# A minibinder along the sheet edge of an Asgard ACT domain protein

The starting design was a 65-residue minibinder, modelled with its strands paired against a strand of its target, an ACT domain-containing protein from the Asgard group.

The target sequence, possibly a single domain of the protein: MHRRREAISVAGLTKGMIADVKKQQQIRLPDELFNNPNLEGMKAAMVIYFENSGEIRLIPMMRDGGARVRLEVEKVNPALMQTMTRLFKQHDLKVLFTTGFCYEQNRCIYEVYFAADSLEKKEKDIRDTISEIPGLYNSEFEILTIGAEW

The starting binder sequence: MYEYKNYELYDDDGELLAEVELSIGDKPPYVSKPDADDDIFPFYDAKKNEILVYTEDAKYVFEVE

Backbone model:
């Protein structure tokens, strides 16, 4: 049995704002944000909406494309881990965000959001590789186009 | 309504394995990992109330309260 430890987040300086979204549903990012060297080379932001909580996260992207993969498997198994690690490395995919959840009935959901260059050229190989995962009940691979709405 | 806890999870050598968020509330709980790692796969096991962290060659289990 592994010991666990609750983390208290003390990362970084924060800045906040309240955006007026009444007219155009747009949020203007403050000019000061773009002076941050951590955002140098930012080409877009991945927008993730959490349907149950209503939380919205914005994650800076340094690549021109992004995608979401959602896998539903019978159980977490070594083939799933090995396949996903291979995919990320072979195609130079930058992992931005993941979720993981296992049901009482030994069904697990894994989601990953990633950024990549030339993603359309990689799509078939990614889909083929995912289909090799044993125990796969469902898979979703969604290319997220910059500027496209849900 | 939702709530969550942050966890720093350490391997057997005492090195930080992962920092994760466990979402708790009236929706299905799940764990998420906002850090950009491509070789760490955390899951929440609702039946056992455990956080499972998989790597390429190992599985780590952490009891949640």
């Amino acid at each position: 049995m592994h010991r666990r430890r609750e983390a208290i987040s003390v990362a970084g300086l924060t800045k906040g704002m309240i955006a007026d979204v009444k007219k155009q549903q747009q949020i203007r990012l403050p000019d000061e944000l773009f002076n941050n060297p951590n955002l140098e080379g930012m080409k877009a932001a991945m927008v993730i909406y959490f349907e149950n909580s209503g939380e919205i996260r914005l994650i800076p992207m340094m690549r021109d494309g992004g995608a979401r993969v959602r896998l539903e498997v019978e159980k977490v198994n070594p083939a799933l881990m090995q396949t996903m690690t291979r995919l990320f490395k072979q195609h130079d995919l930058k992992v931005l965000f993941t979720t993981g959840f296992c049901y009482e009935q030994n069904r697990c959901i894994y989601e990953v959001y990633f950024a990549a260059d030339s993603l359309e050229k990689k799509e078939k190989d990614i889909r083929d590789t995912i289909s090799e995962i044993p125990g796969l009940y469902n898979s979703e691979f969604e290319i997220l186009t910059i500027g496209a709405e849900w | 309504m939702y709530e969550y806890k942050n966890y720093e999870l350490y391997d057997d050598d005492g090195e930080l394995l992962a920092e994760v968020e466990l979402s708790i509330g009236d929706k299905p709980p799940y764990v998420s990992k906002p850090d950009a790692d491509d070789d760490i796969f955390p899951f929440y096991d609702a039946k056992k109330n455990e956080i499972l962290v998989y790597t390429e060659d190992a599985k780590y289990v952490f009891e949640v309260e």

Binder Val31 and Lys33, in strand 3, made backbone hydrogen bonds with target Gly100 and Thr98, while binder Tyr44, in strand 4, paired with target Gly100 and Cys102. Binder Phe41, Phe43 and Tyr54 lay against a hydrophobic patch that included target Val76, Met81 and Tyr110. Binder Tyr30 covered target Phe50, Thr99 and Phe101, and binder Glu21 formed a salt bridge with target Arg57.

All structures and binding effects here came from prediction, and none was measured. Each mutant carried substitutions in the binder and was compared with the working design, the best one up to that point.

## The helix rim and the face around target Phe50

The mutant p.Glu56Asp was predicted to bind about as tightly as the starting design, which was kept. In a binder loop, Glu56 had rested against target Thr85, whereas the shorter aspartate only grazed target Gln82. That rim contact apparently counted for little.

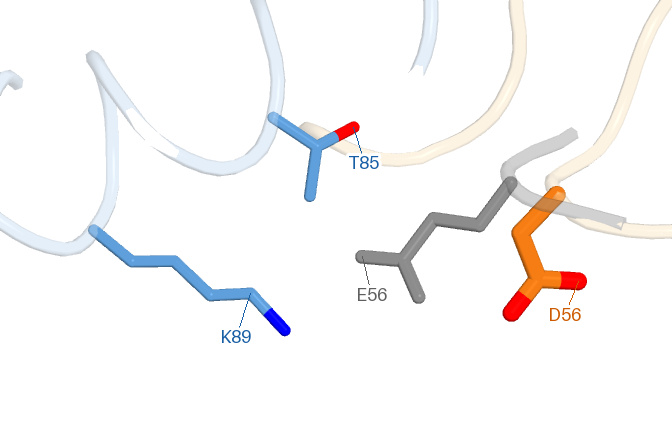
Binder p.Glu56Asp near target Thr85 and Lys89, with the old side chain gray, the new one orange and target residues blue. In every panel, a dashed line is a polar contact in that particular model; the text follows the consensus of the predictions, so the two can differ.

With p.Ser23His, the binder was expected to be stronger, and this became the working design. The serine in strand 2 had made no lasting contact, but histidine reached target Phe50, which binder Tyr30 now left. A flat imidazole ring probably covered that aromatic surface better than a small hydroxyl could.

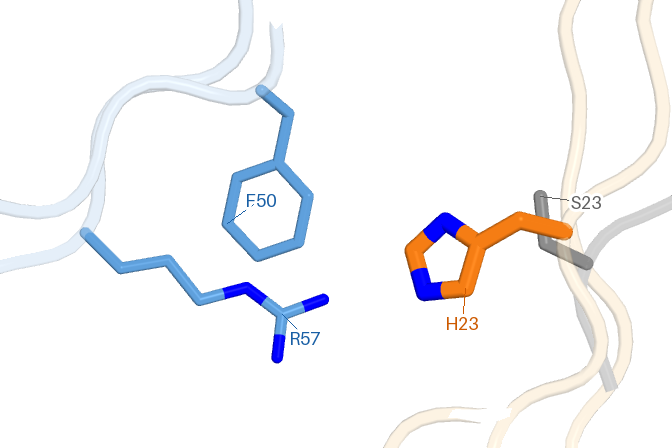
Binder p.Ser23His with target Phe50 and Arg57.

The combination of p.Tyr30Phe, p.Lys33Gln and p.Tyr54Phe was predicted to bind more tightly and was carried forward. Binder residue 30 stayed on target Thr99 and traded target Phe101 for Phe50. Binder Gln33 preserved the backbone pairing with target Thr98 and added a side-chain hydrogen bond to it. In strand 5, binder Phe54 met target Val76 and Met81, as tyrosine had. Shedding hydroxyls may have suited these greasy surfaces, though no single substitution could be credited.

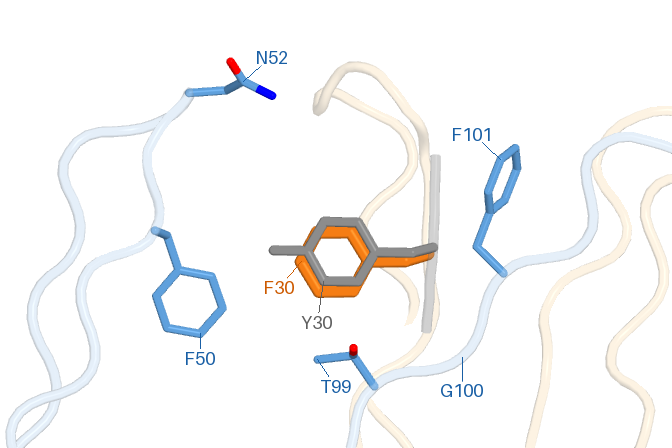
Binder p.Tyr30Phe with target Phe50, Asn52, Thr99, Gly100 and Phe101.

## The paired strands and their flanks

A mutant with p.Asn6Ile, p.Asp45Phe and p.Ala46Met was expected to be a weaker binder and was set aside. Binder residue 6 stayed clear of the target, but the pose moved. Binder Asp45 and Ala46 had only brushed the target. Now Phe45 occupied the site around target Val76, Cys108 and Tyr110, formerly held by binder Phe43, and Met46 paired with target Gly100 and Cys102. Strand 4 seemed to have slipped in register, and binder Val31 and Pro34 lost their packing.

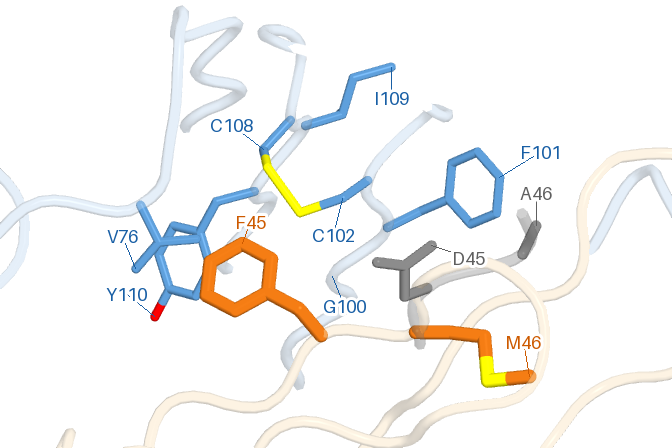
Binder p.Asp45Phe and p.Ala46Met near target Val76, Gly100 to Cys102 and Cys108 to Tyr110, with the old binder laid onto the new pose.

Together, p.Glu21Asn, p.Gln33Lys and p.Glu56Lys were predicted to bind far more weakly. Neutral Asn21 in the binder's strand 2 could not sustain the salt bridge with target Arg57. Binder Lys33 kept only the backbone pairing with target Thr98, and Lys56 let go of target Gln82 and Thr85. The lost polar interactions plausibly added up, and the mutant was dropped.

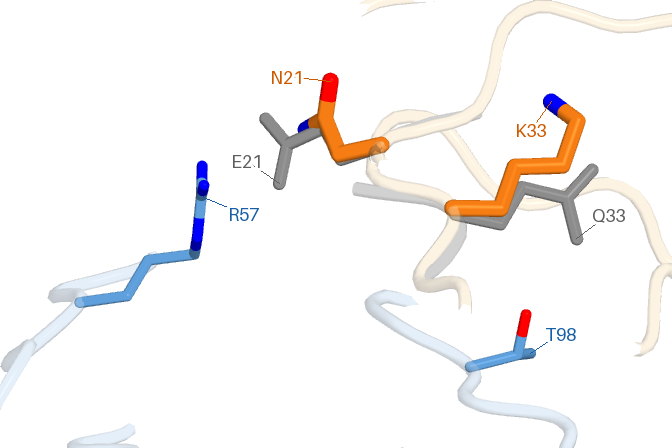
Binder p.Gln33Lys and p.Glu21Asn with target Thr98 and Arg57.

Weaker binding was also predicted for p.Val31Thr, p.Gln33Lys and p.Pro34Gly. Binder Thr31 exchanged valine's packing against target Gly100 for a hydrogen bond to its backbone, and Lys33 again lacked the side-chain bond to target Thr98. Binder Pro34 had leaned on target Phe97, which glycine scarcely reached. Replacing a rigid proline may also have loosened the end of strand 3.

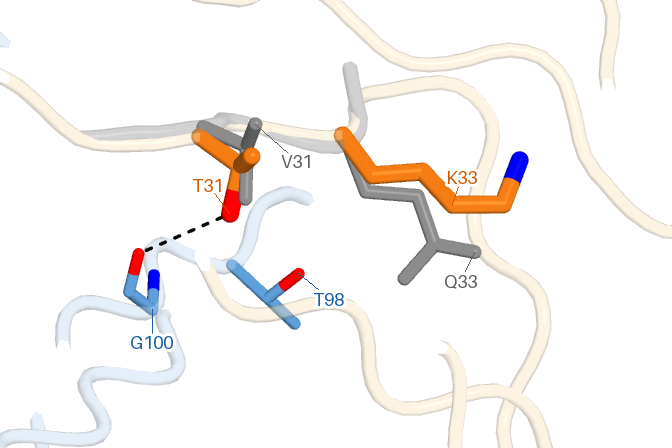
Binder p.Val31Thr and p.Gln33Lys with target Gly100 and Thr98.

On its own, p.Asp45Phe left predicted binding essentially unchanged and was not adopted. The ring settled against target Cys102, which aspartate had only skimmed. This substitution alone was therefore not enough to explain the earlier slip of strand 4.

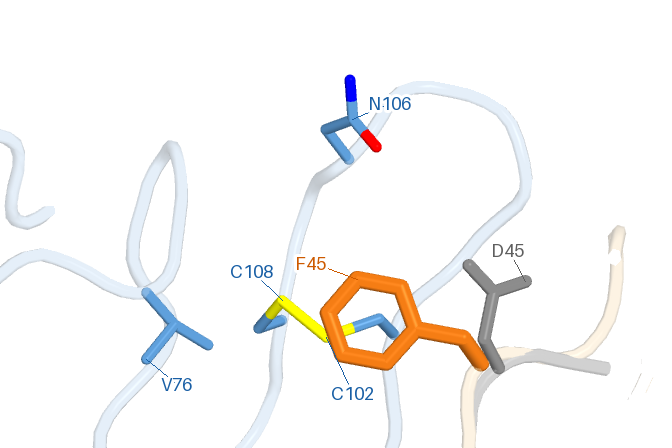
Binder p.Asp45Phe with target Val76, Cys102, Asn106 and Cys108.

Near the binder's amino terminus, p.Tyr2Phe was expected to bind much like the working design, which stayed in place. Phenylalanine lay along target Ser53, Gly54 and Glu55 without tyrosine's hydrogen bond to Glu55. Such a peripheral bond may be worth little when water competes for it.

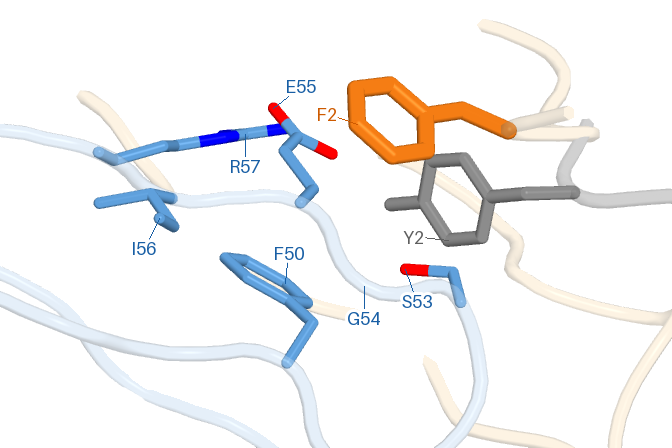
Binder p.Tyr2Phe with target Phe50 and Ser53 to Arg57.

The mutant combining p.Glu21Asn, p.Pro28Thr and p.Phe54Ile was predicted to bind more weakly. Binder Thr28 touched target Phe101 as proline had, and Ile54 added target Asn77 and Pro78 to the existing contacts with Val76 and Met81. Binder Asn21, however, lost target Arg57 altogether. The broken salt bridge was a plausible cause, although the other substitutions may have contributed.

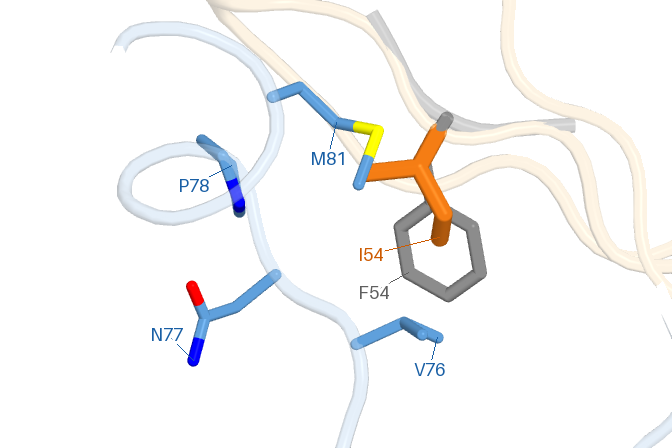
Binder p.Phe54Ile with target Val76, Asn77, Pro78 and Met81.

Combining p.Tyr2Phe, p.Glu21Gln and p.Gln33Tyr gave a binder expected to be weaker. Binder Phe2 behaved as it had alone, so suspicion fell on the other two. Binder Gln21 reduced the salt bridge with target Arg57 to a hydrogen bond, and Tyr33 gave up the side-chain bond to target Thr98.

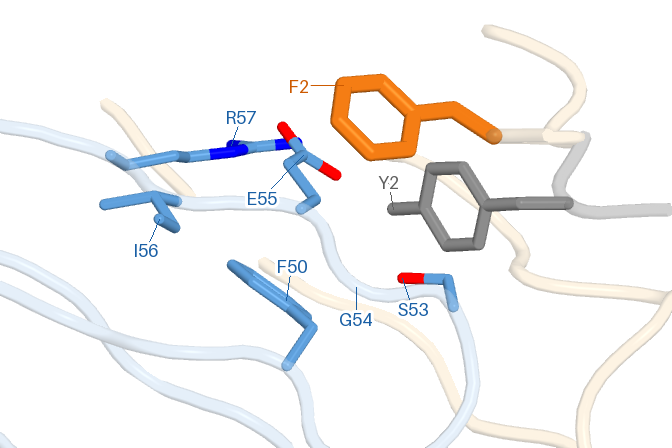
Binder p.Tyr2Phe with target Phe50 and Ser53 to Arg57.

For p.Phe30Leu, p.Pro34Met and p.Pro42Leu, the prediction was much weaker binding. Binder Leu30 held target Thr99 but no longer reached Phe50. Binder Met34 added target Ile59 to its contact with Phe97, and residue 42 remained marginal to the interface. Binder Val31 lost its packing and Gln33 its side-chain bond, suggesting that removing an aromatic ring and both prolines had unsettled the paired strands.

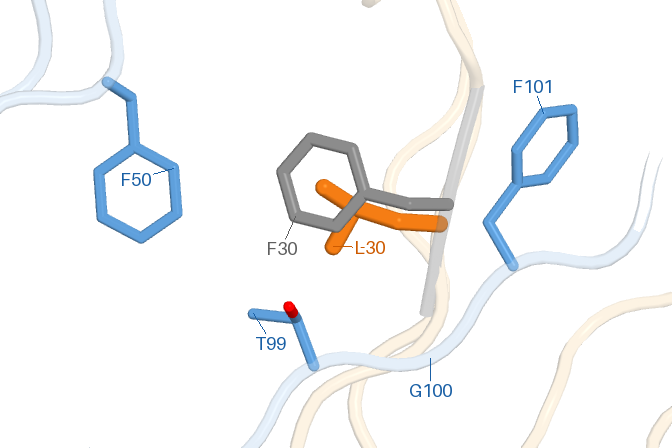
Binder p.Phe30Leu with target Phe50, Thr99, Gly100 and Phe101.

## The hydrophobic patch and the surrounding loops

The mutant carrying p.Asp39Pro, p.Phe41Tyr and p.Phe43Met was expected to be a far weaker binder. Binder Pro39 gained a contact with target Phe88. Binder Tyr41 stayed against target Met81, Met84 and Tyr110 and added hydrogen bonds to Thr85, while Met43 retained all of phenylalanine's neighbors. These contacts did not explain the drop, though flexible methionine may have filled the site less well than a ring.

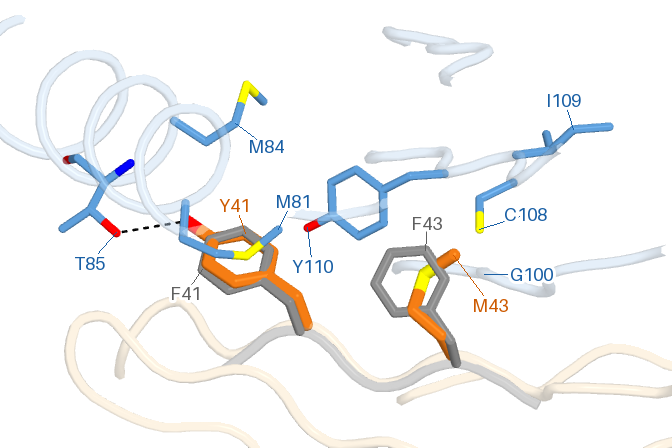
Binder p.Phe43Met and p.Phe41Tyr with target Met81, Met84, Thr85, Gly100 and Cys108 to Tyr110.

With p.Asp26Glu, p.Ser32Ala and p.Ala46Leu, the binder was predicted to bind more tightly, and it became the working design. Binder Asp26 had hovered near target Asn52 and Ser53, whereas the longer glutamate lay against target Phe50 and hydrogen-bonded to Ser53. Binder Ala32 kept serine's contact with target Phe97. Where Ala46 had made only glancing contact, binder Leu46 covered target Phe101 and paired with the backbone of Cys102. Longer reach in both loops may have helped, but the effects were not separated.

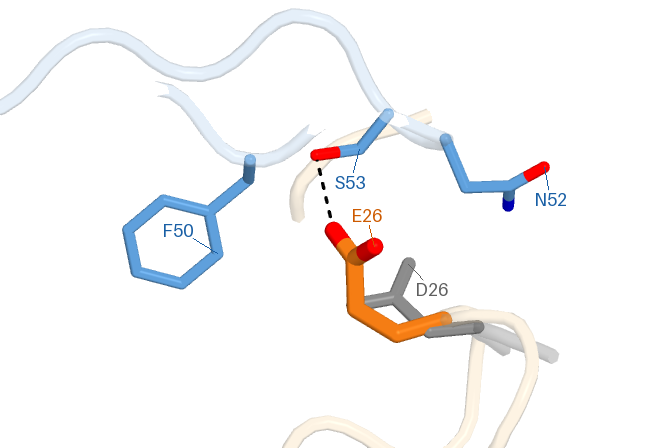
Binder p.Asp26Glu with target Phe50, Asn52 and Ser53.

No clear change in binding was predicted for p.Tyr2Phe, p.Leu46Met and p.Glu50Thr, so none was retained. Binder residue 2 still touched target Glu55, and binder residue 50 remained off the interface. Binder Met46 reproduced leucine's contacts with target Phe101 and Cys102, suggesting that either hydrophobic chain could serve.

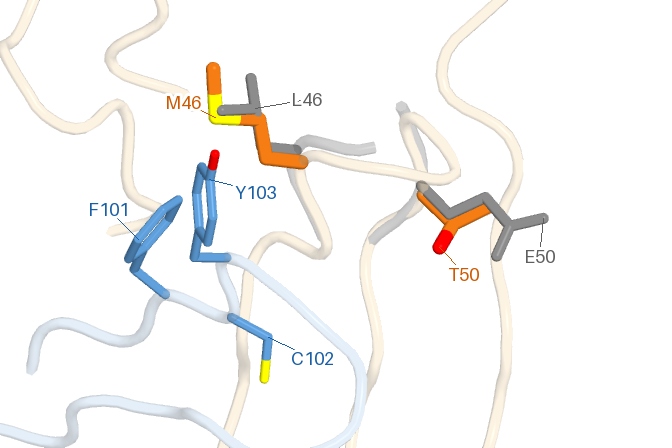
Binder p.Leu46Met and p.Glu50Thr with target Phe101, Cys102 and Tyr103.

The substitutions p.Ala36Ile, p.Phe43Met and p.Lys48Arg yielded a binder expected to be weaker. Binder Ile36 spread from target Phe97 onto Val95 and Leu96, and Arg48 exchanged a contact with target Gln105 for a salt bridge with Glu104. Meanwhile, binder Met43 lost target Phe101 and Cys108, and binder Pro34 left target Phe97. Gains in the loops apparently could not offset poorer packing in the center.

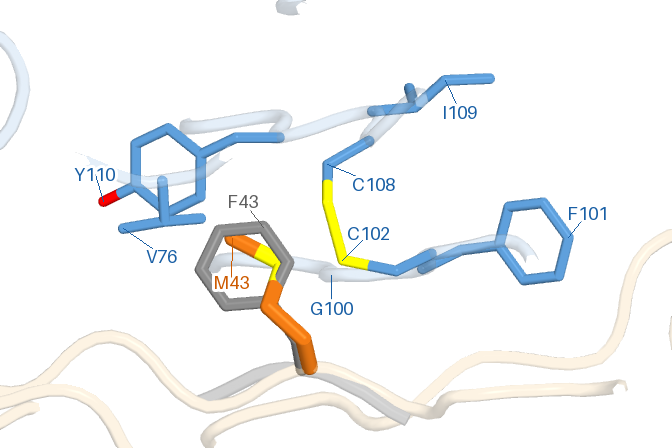
Binder p.Phe43Met with target Val76, Gly100 to Cys102 and Cys108 to Tyr110.

Tried alone in this working design, p.Tyr2Phe was predicted to bind about equally well and was not kept. The ring extended its contact from target Glu55 to Ser53 and Gly54, with no evident benefit.

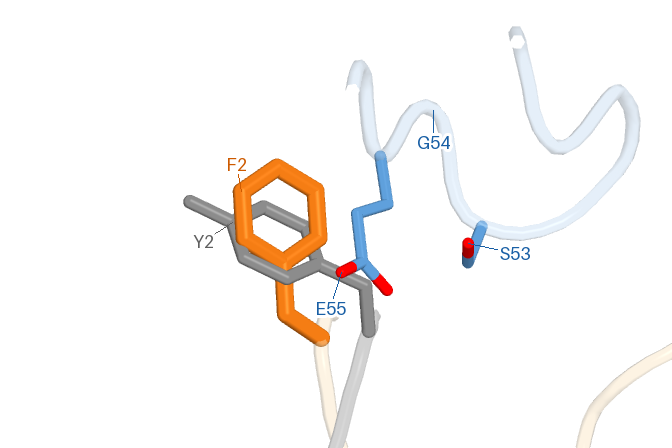
Binder p.Tyr2Phe with target Ser53, Gly54 and Glu55.

The mutant p.Tyr2Asn was likewise expected to be neither stronger nor weaker, and tyrosine stayed. The small amide still touched target Glu55, so this binder position did not seem to need a ring.

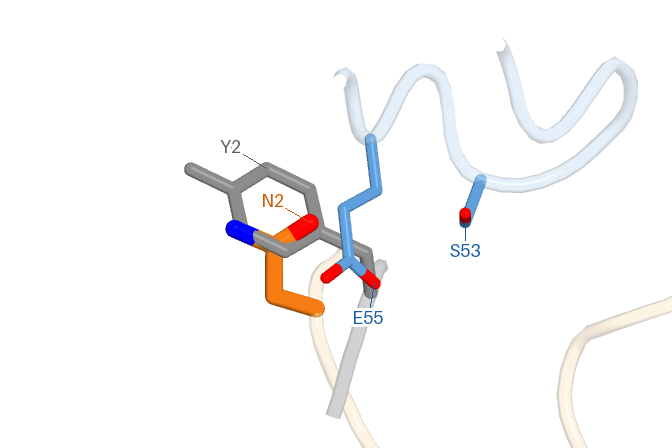
Binder p.Tyr2Asn with target Ser53 and Glu55.

The set of p.Ala36Lys, p.Phe43Leu and p.Tyr44Val was predicted to bind much more weakly, and the binder shifted on the target. Binder Lys36 lost alanine's contact with target Phe97. Of phenylalanine's broad site, binder Leu43 kept only target Val76 and Tyr110, and Val44 lost the backbone pairing with target Gly100 and Cys102. Valine can make those same backbone bonds, so their loss probably reflected displacement of the strand.

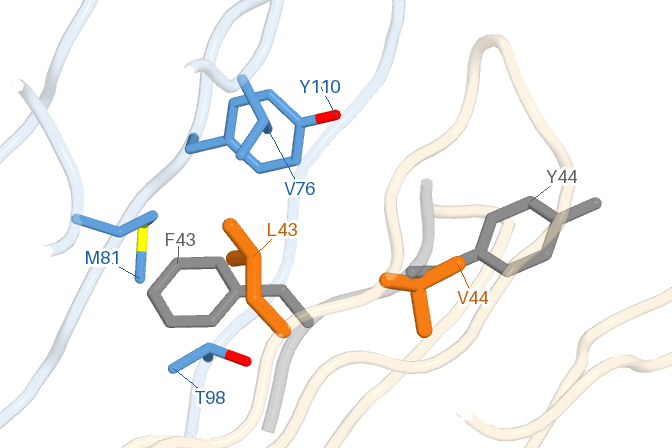
Binder p.Phe43Leu and p.Tyr44Val with target Val76, Met81, Thr98 and Tyr110, with the old binder laid onto the new pose.

A far weaker binder was expected from p.Val31Ile, p.Ala36Ile and p.Phe41His, which also moved the pose. Binder Ile31 traded its pairing with target Gly100 for a backbone bond to Thr99, and Ile36 added target Val95 beside Phe97. Binder His41 kept target Met81 and hydrogen-bonded to Thr85, but lost Met84 and Tyr110. A polar ring in the hydrophobic patch and extra bulk at the strand junction may both have hurt.

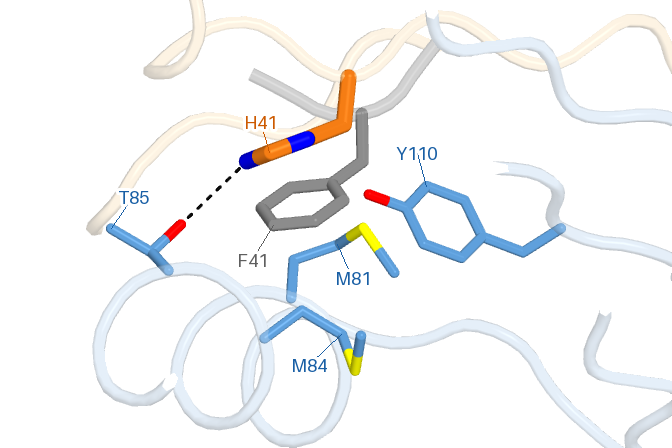
Binder p.Phe41His with target Met81, Met84, Thr85 and Tyr110.

## The whole interface

The best design overall carried p.Ser23His, p.Asp26Glu, p.Tyr30Phe, p.Ser32Ala, p.Lys33Gln, p.Ala46Leu and p.Tyr54Phe. It was predicted to bind far more tightly than the starting design, with a confidently modelled interface.

Its sequence: MYEYKNYELYDDDGELLAEVELHIGEKPPFVAQPDADDDIFPFYDLKKNEILVFTEDAKYVFEVE

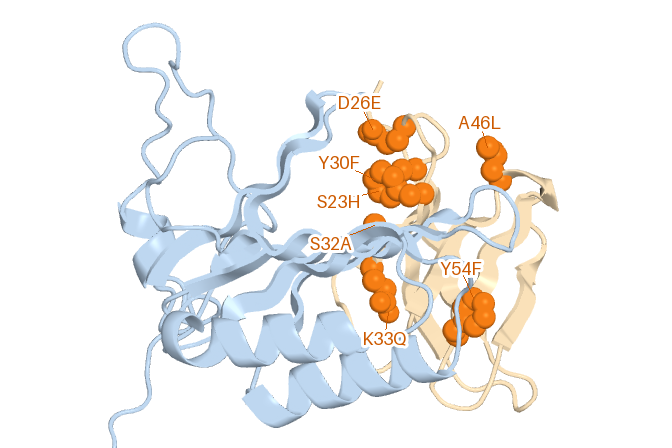
The final complex, with the target pale blue, the binder pale orange and side chains that differ from the start as orange spheres.

The predictions favored a binder whose residues 31, 33, 44 and 46 paired with the backbone of target Thr98, Gly100 and Cys102, with phenylalanines at binder positions 41 and 43 filling the patch around target Val76, Met81, Met84 and Tyr110. They also favored histidine at binder position 23 and phenylalanine at 30 against target Phe50, and leucine or methionine at 46 over target Phe101. The preferred polar partners were binder Glu21 for target Arg57, Glu26 for target Ser53 and Gln33 for target Thr98. Binder position 2 was tolerant.

The changes to avoid, on these predictions, were removing the charge at binder position 21, putting polar rings at 41 or nonaromatic chains at 43, and replacing Val31, Pro34 or Ala36. Each appeared only alongside other substitutions, so the individual blame remained uncertain. Extra contacts around the rim did not rescue predicted binding when the strand pairing or central packing gave way.